Nanobody variants against a BrnT-like toxin from Bippervirus

The starting design was a 119-residue nanobody (VHH) for which modelling gave no reliable position on its target, a BrnT-like toxin from Bippervirus. All structures and binding effects described here were computed, and none was measured.

Target sequence, possibly one domain of the protein: MGQTVKIASRARRHGGGRARIIAAMRHCQDPQVSEDRPGVVEFRGLDDHGKGLVILVRDGDRRPNELVVFHVHPVAFYR

Starting nanobody: QVKLEESGGGLVQAGRSLRLSCAASEHSFSTYTLGWFRQAPGKERESVAVILAAGGITSYADSVKGRFTISRDNAKKTLYLQMNSLKPEDTAVYYCAALEWGDDEYTSWGQGTQVTVSS

In silico complex, binder last:
Amino acid sequence: MGQTVKIASRARRHGGGRARIIAAMRHCQDPQVSEDRPGVVEFRGLDDHGKGLVILVRDGDRRPNELVVFHVHPVAFYR
Amino acid sequence: QVKLEESGGGLVQAGRSLRLSCAASEHSFSTYTLGWFRQAPGKERESVAVILAAGGITSYADSVKGRFTISRDNAKKTLYLQMNSLKPEDTAVYYCAALEWGDDEYTSWGQGTQVTVSS
């Protein structure tokens, strides 16, 4: 599947370089549906330096093969 | 609004498997986020599994992880739920639902299919 990951500019403000985000998504064993936001999936995983990230994604607005990362923040604990 | 119809429910012995299907009637099926939900008698409807339109991104309720698998076939306009290692606690009416991009709630729901797991 030729999935494309788009990272919204606001998500990048918290130091979320593309490599960190992709690494954390790959390391996430257990993506969670958002209880508050239908269609949003939360990834919790370690980036390529062992730091925990929370990453929120949704489908893109025009293509079924596009994911949009619209929020990233670091966490003190990885659950 | 997409028309959705569940099938595959029934009575099954604990430890066995069932596969639920949800057929849709719309060309735009491939653009929807899809989910399976369930409601046991006297309880609130709960999310069971969600699959994004961008395939490969799925999420599961803790109670079903490792046992249930959600999948979709866009060519057949069909959503699936493979339910393995069924438990009596899985007894519920199961619903499929669709969320169009831009909506803030699931607006299309199937009629439901009963799953009953006997010990």

Residues are numbered sequentially along each chain, without an antibody numbering scheme. Each variant was made from and compared with the template, meaning the best design so far, which at first was the starting nanobody.

Variant 1. Swapping T to N at position 33 in CDR1 and I to F at position 57 in CDR2 gave a predicted loss. The swaps introduced an amide and an aromatic ring, but neither design had a dependable pose, so contacts could not explain the result. The template stayed as it was.

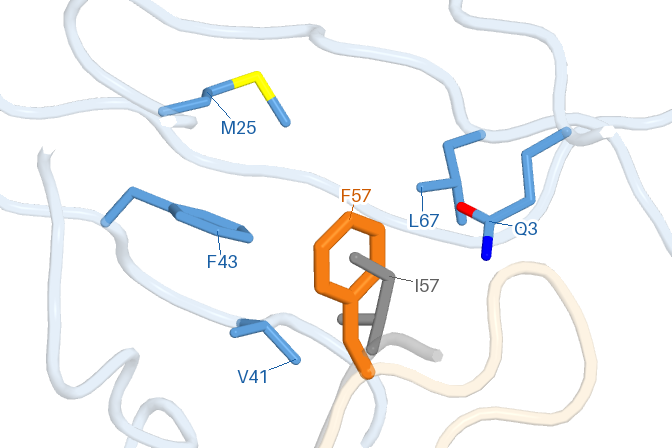
I to F at position 57 near target V41, F43 and L67, with the old side chain gray, the new one orange and target residues blue. Dashes in these pictures mark polar contacts in a single prediction; only those that persist from model to model count as bonds in the text.

Variant 2. Two CDR3 swaps, E to Q at position 100 and D to S at position 104, were expected to enhance affinity. The nanobody now took up a defined pose, although its Q100 made no consistent contact and its S104 only grazed target P38. Removing two negative charges may have helped it approach a site containing acidic residues such as target D59, but the swaps were not tested separately. This became the template.

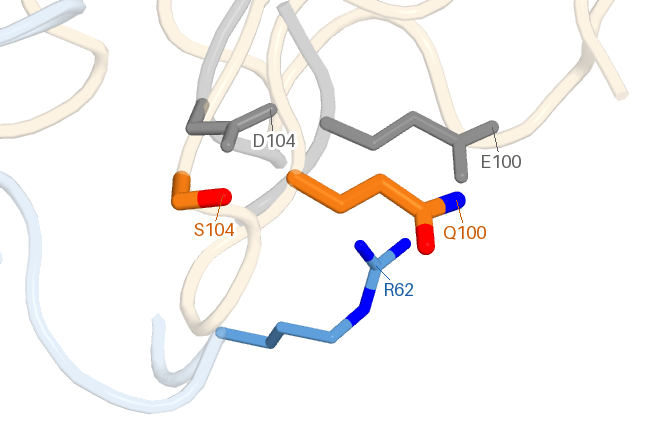
E to Q at position 100 and D to S at position 104, with target R62.

Variant 3. With L to K at position 99 and Y to F at position 106, both in CDR3, the design ranked much lower. Both original side chains had packed against target P38, and the variant had no reliable pose. A charged lysine may have suited the nonpolar proline ring poorly, though the missing tyrosine hydroxyl could also have mattered. Neither swap was kept.

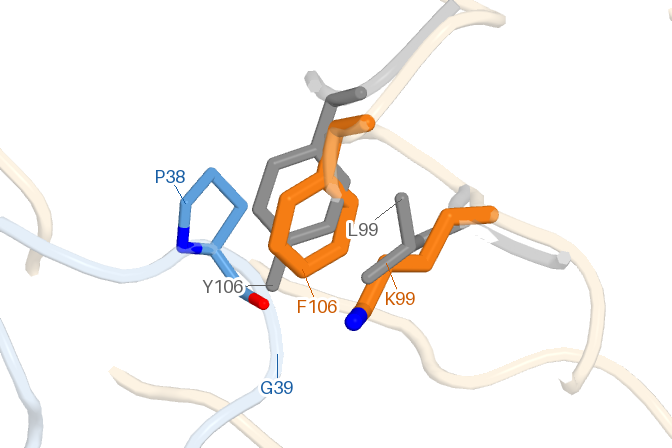
L to K at position 99 and Y to F at position 106, overlaid on the template's pose near target P38 and G39.

Variant 4. A large predicted loss followed L to N at position 52 in CDR2, paired with Y to F at position 106. Binder L52 had rested against target V41, R58 and D59, and binder Y106 against target P38. Afterwards the model could not place the nanobody with confidence. Asparagine plausibly made a poor substitute for leucine beside a valine, but its effect was entangled with the other swap. Both were dropped.

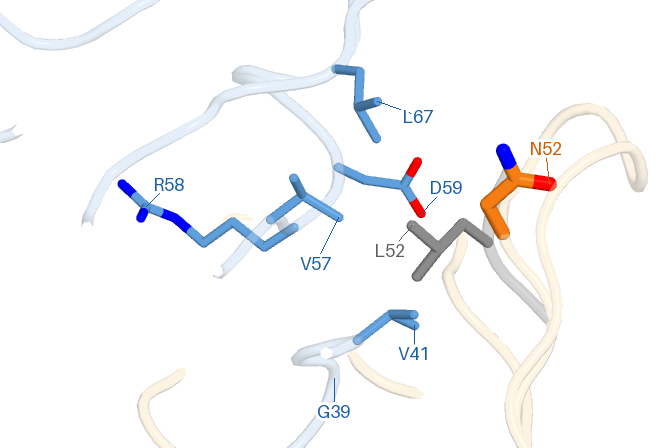
L to N at position 52, overlaid on the template's pose near target V41, R58 and D59.

Variant 5. Y to W at position 32 in CDR1, together with L to I at position 99, was expected to enhance affinity greatly. Local contacts hardly changed: binder W32 brushed target D59 as the tyrosine had, and binder I99 still packed on target P38. The additions came in the framework, where binder S47 met target V33 and binder Y60 formed backbone-to-backbone hydrogen bonds with target P31 and V33. The pair may have adjusted how the whole nanobody sat, though neither swap could be credited alone. Both were carried into the new template.

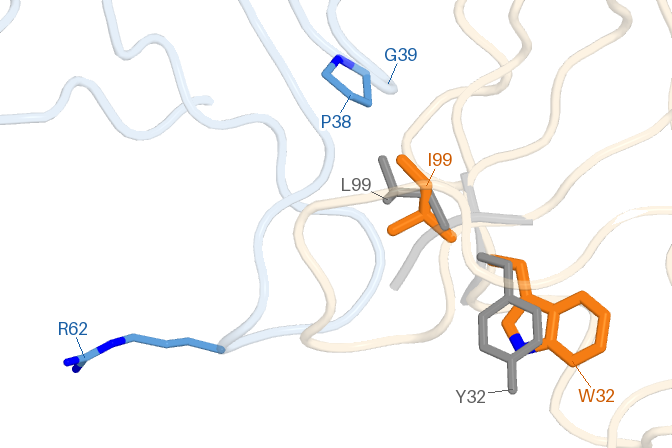
Y to W at position 32 and L to I at position 99, with target P38, G39 and R62.

Variant 6. The CDR2 swaps A to M at position 54 and S to I at position 59 ranked far lower. Binder A54 had hydrogen-bonded through its backbone to target D59 and packed against target N65, E66 and L67. Binder S59 had nestled among target P31, Q32, V33 and V41. No dependable pose remained, perhaps because larger side chains crowded these closely fitted sites. The template was retained.

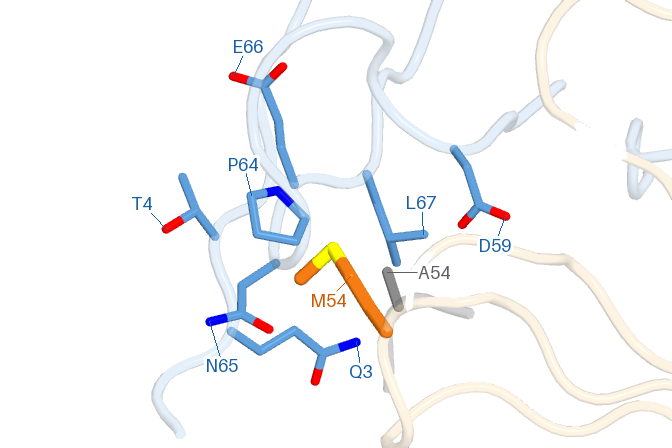
A to M at position 54, with target D59, N65, E66 and L67.

Variant 7. Combining T to S at position 33 with Y to F at position 106 produced a large predicted loss. Binder S33 kept the hydrogen bond to target D59 but lost threonine's packing on target G39, presumably for want of the methyl group. Binder F106 covered target P38 and G39 just as the tyrosine had. Farther away, the contacts of binder S47 and Y60 disappeared, suggesting that small trims could disturb the overall fit. The variant was discarded.

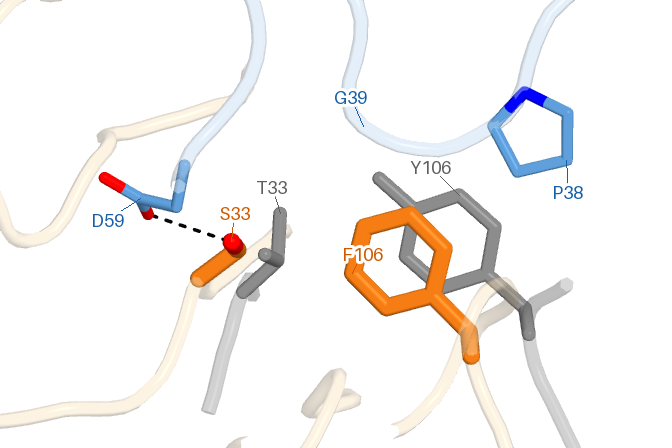
T to S at position 33 and Y to F at position 106, with target P38, G39 and D59.

Variant 8. I to D at position 57 and S to R at position 104 were together expected to reduce affinity sharply. Binder I57 had lain on a hydrophobic patch formed by target V41, F43 and L67, while binder S104 had only skimmed target P38. The variant lacked a settled pose. Burying a carboxylate against that patch would probably be costly, although the bulky arginine may have contributed. Neither swap went forward.

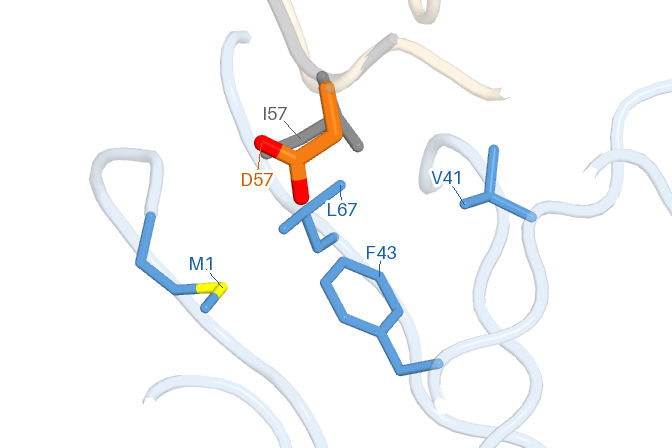
I to D at position 57, overlaid on the template's pose near target V41, F43 and L67.

Variant 9. The design ranked much lower with L to I at position 52 and I to M at position 99. The template had used binder L52 against target V41, R58 and D59, and binder I99 against target P38, whereas the variant could not be positioned reliably. Both replacements were hydrophobic, which pointed to side-chain shape at one or both sites. The template did not change.

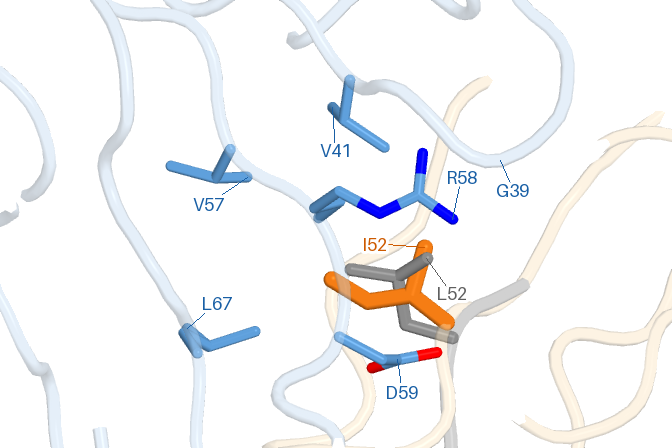
L to I at position 52, with target V41, R58 and D59.

Variant 10. A to Y at position 53 in CDR2, with Y to N at position 106, brought a predicted loss. Binder Y53 preserved the backbone hydrogen bond to target D59 and added packing on target D59 and P64, but binder N106 gave up the tyrosine's hold on target P38 and G39. Elsewhere, binder F37 reached target P38, and binder W101 traded target D61 for G39 and R58. Binder L52 lost target R58, and binder I57 lost target V41. Removing the ring at 106 may have outweighed the additions. The swaps were not adopted.

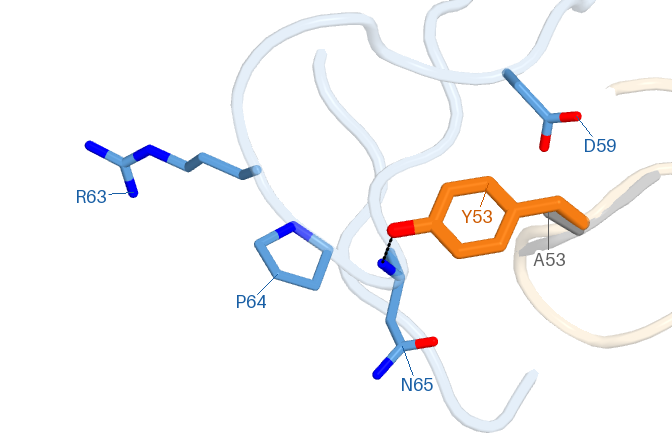
A to Y at position 53, with target D59, R63, P64 and N65.

Variant 11. On its own, S to D at position 59 was expected to reduce affinity greatly. The serine had fitted among target P31, Q32, V33 and V41, and with aspartate there was no trustworthy pose. Since nonpolar isoleucine had also been part of a large loss here, limited room seemed a plausible common cause, with charge a possible extra burden. Serine stayed.

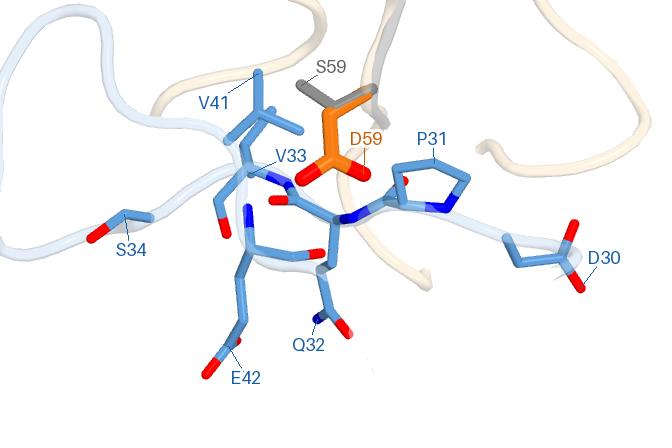
S to D at position 59, overlaid on the template's pose near target P31, Q32, V33 and V41.

Variant 12. The single swap L to I at position 52 ranked far lower. Leucine's packing on target V41, R58 and D59 gave way to an uncertain pose, so this swap was damaging even without its partner from variant 9. Isoleucine is the same size as leucine but branches closer to the backbone, which may have spoiled the fit. The template kept its leucine.

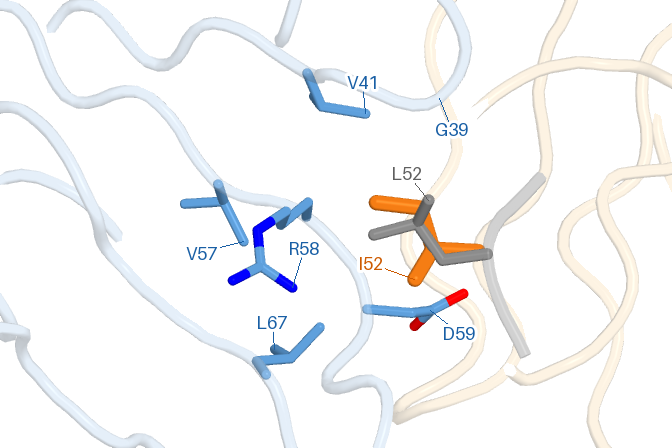
L to I at position 52 as a single swap, with target V41, R58 and D59.

Variant 13. E to P at position 105 in CDR3 yielded a predicted gain. The glutamate had grazed target P38, and the proline made no lasting contact. Binder F37 gained packing on target P38 and binder W101 on target G39 and R58, while binder L52, I57 and W101 lost target R58, V41 and R62, respectively. Variant 10 had shown similar shifts, so contacts alone did not explain the gain. Proline may have stiffened the loop, or losing another negative charge may have helped. This variant became the template.

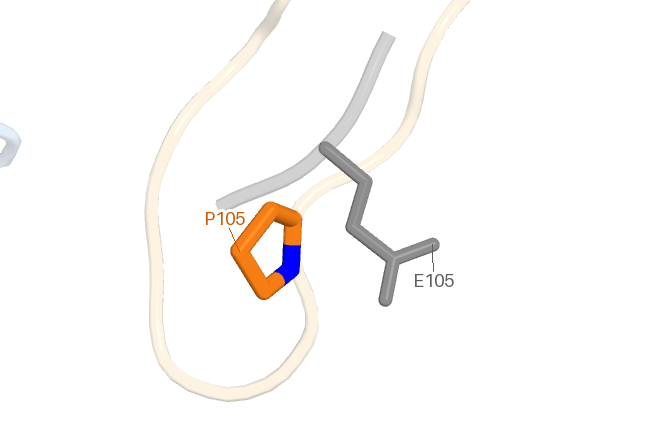
E to P at position 105, with the old binder overlaid on the new pose and no target residue near enough to draw.

Variant 14. L to A at position 52 and S to N at position 59 came with a large predicted loss. Binder L52 had packed on target V41 and D59, and binder S59 on target P31, Q32, V33 and V41. The variant had no well-defined pose. Alanine may have left a gap at one site while asparagine overfilled the other. Both swaps were set aside.

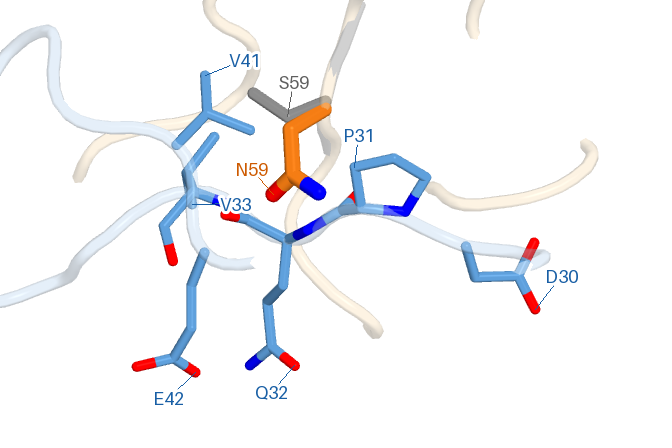
S to N at position 59, overlaid on the template's pose near target P31, Q32, V33 and V41.

Variant 15. Tested alone, L to N at position 52 was expected to reduce affinity strongly. With leucine no longer against target V41 and D59, the model again found no reliable placement. Asparagine branches at the same point as leucine, so that feature was apparently insufficient without a nonpolar tip. The template was unchanged.

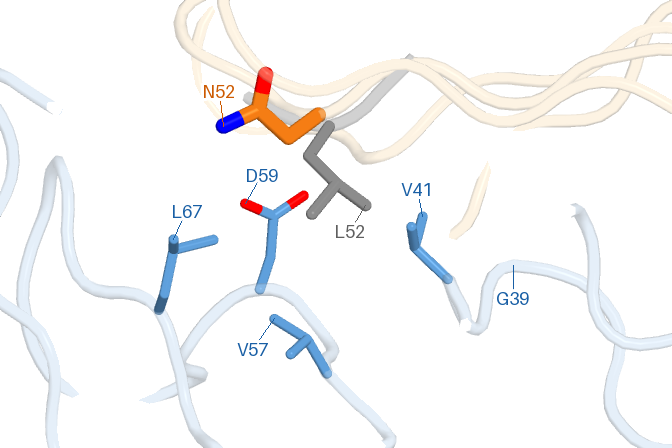
L to N at position 52 as a single swap, overlaid on the template's pose near target V41, D59 and L67.

Variant 16. Swapping L to V at position 52 ranked much lower. A pose survived, but valine made only glancing contact with target V41, D59 and L67, where leucine had packed against the first two. Binder Y60 also lost its backbone hydrogen bond to target V33. Taken with the other swaps here, this suggested that the site needed leucine's reach, shape and hydrophobicity together. Valine was not kept.

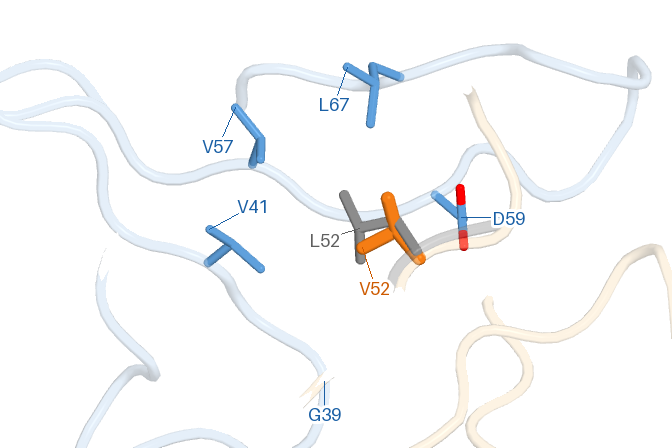
L to V at position 52, with target V41, D59 and L67.

The best design overall was variant 13, which ranked far higher than the start and had a confidently predicted interface. It carried Y to W at position 32, L to I at position 99, E to Q at position 100, D to S at position 104 and E to P at position 105.

Final sequence: QVKLEESGGGLVQAGRSLRLSCAASEHSFSTWTLGWFRQAPGKERESVAVILAAGGITSYADSVKGRFTISRDNAKKTLYLQMNSLKPEDTAVYYCAAIQWGDSPYTSWGQGTQVTVSS

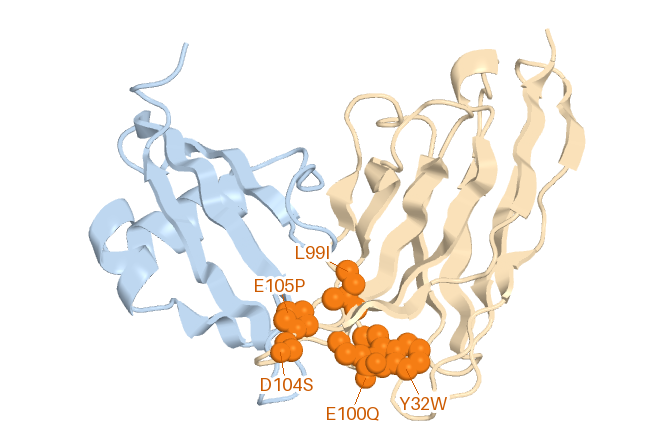
The whole final complex, with the target pale blue, the binder pale orange and side chains that differ from the start as orange spheres.

For this target, the predictions favored a closely fitting CDR2: leucine at binder position 52 against target V41 and D59, a small serine at 59 among target P31, Q32, V33 and V41, and hydrophobic I57 on target F43 and L67. Target D59 drew hydrogen bonds from binder T33 and the backbones of binder A53 and A54. The framework added backbone bonds from binder Y60 to target P31 and V33.

Around target P38 and G39, the predictions favored nonpolar packing from binder F37, V50, I99 and W101, together with a less acidic CDR3 and proline at 105. They argued most clearly against replacing binder L52, even with a close relative, or putting aspartate at binder position 59. Evidence from paired swaps, which was less certain, also discouraged other bulky residues at 59, extra bulk at 54, charge at 57 or 99, and replacing binder T33 or Y106.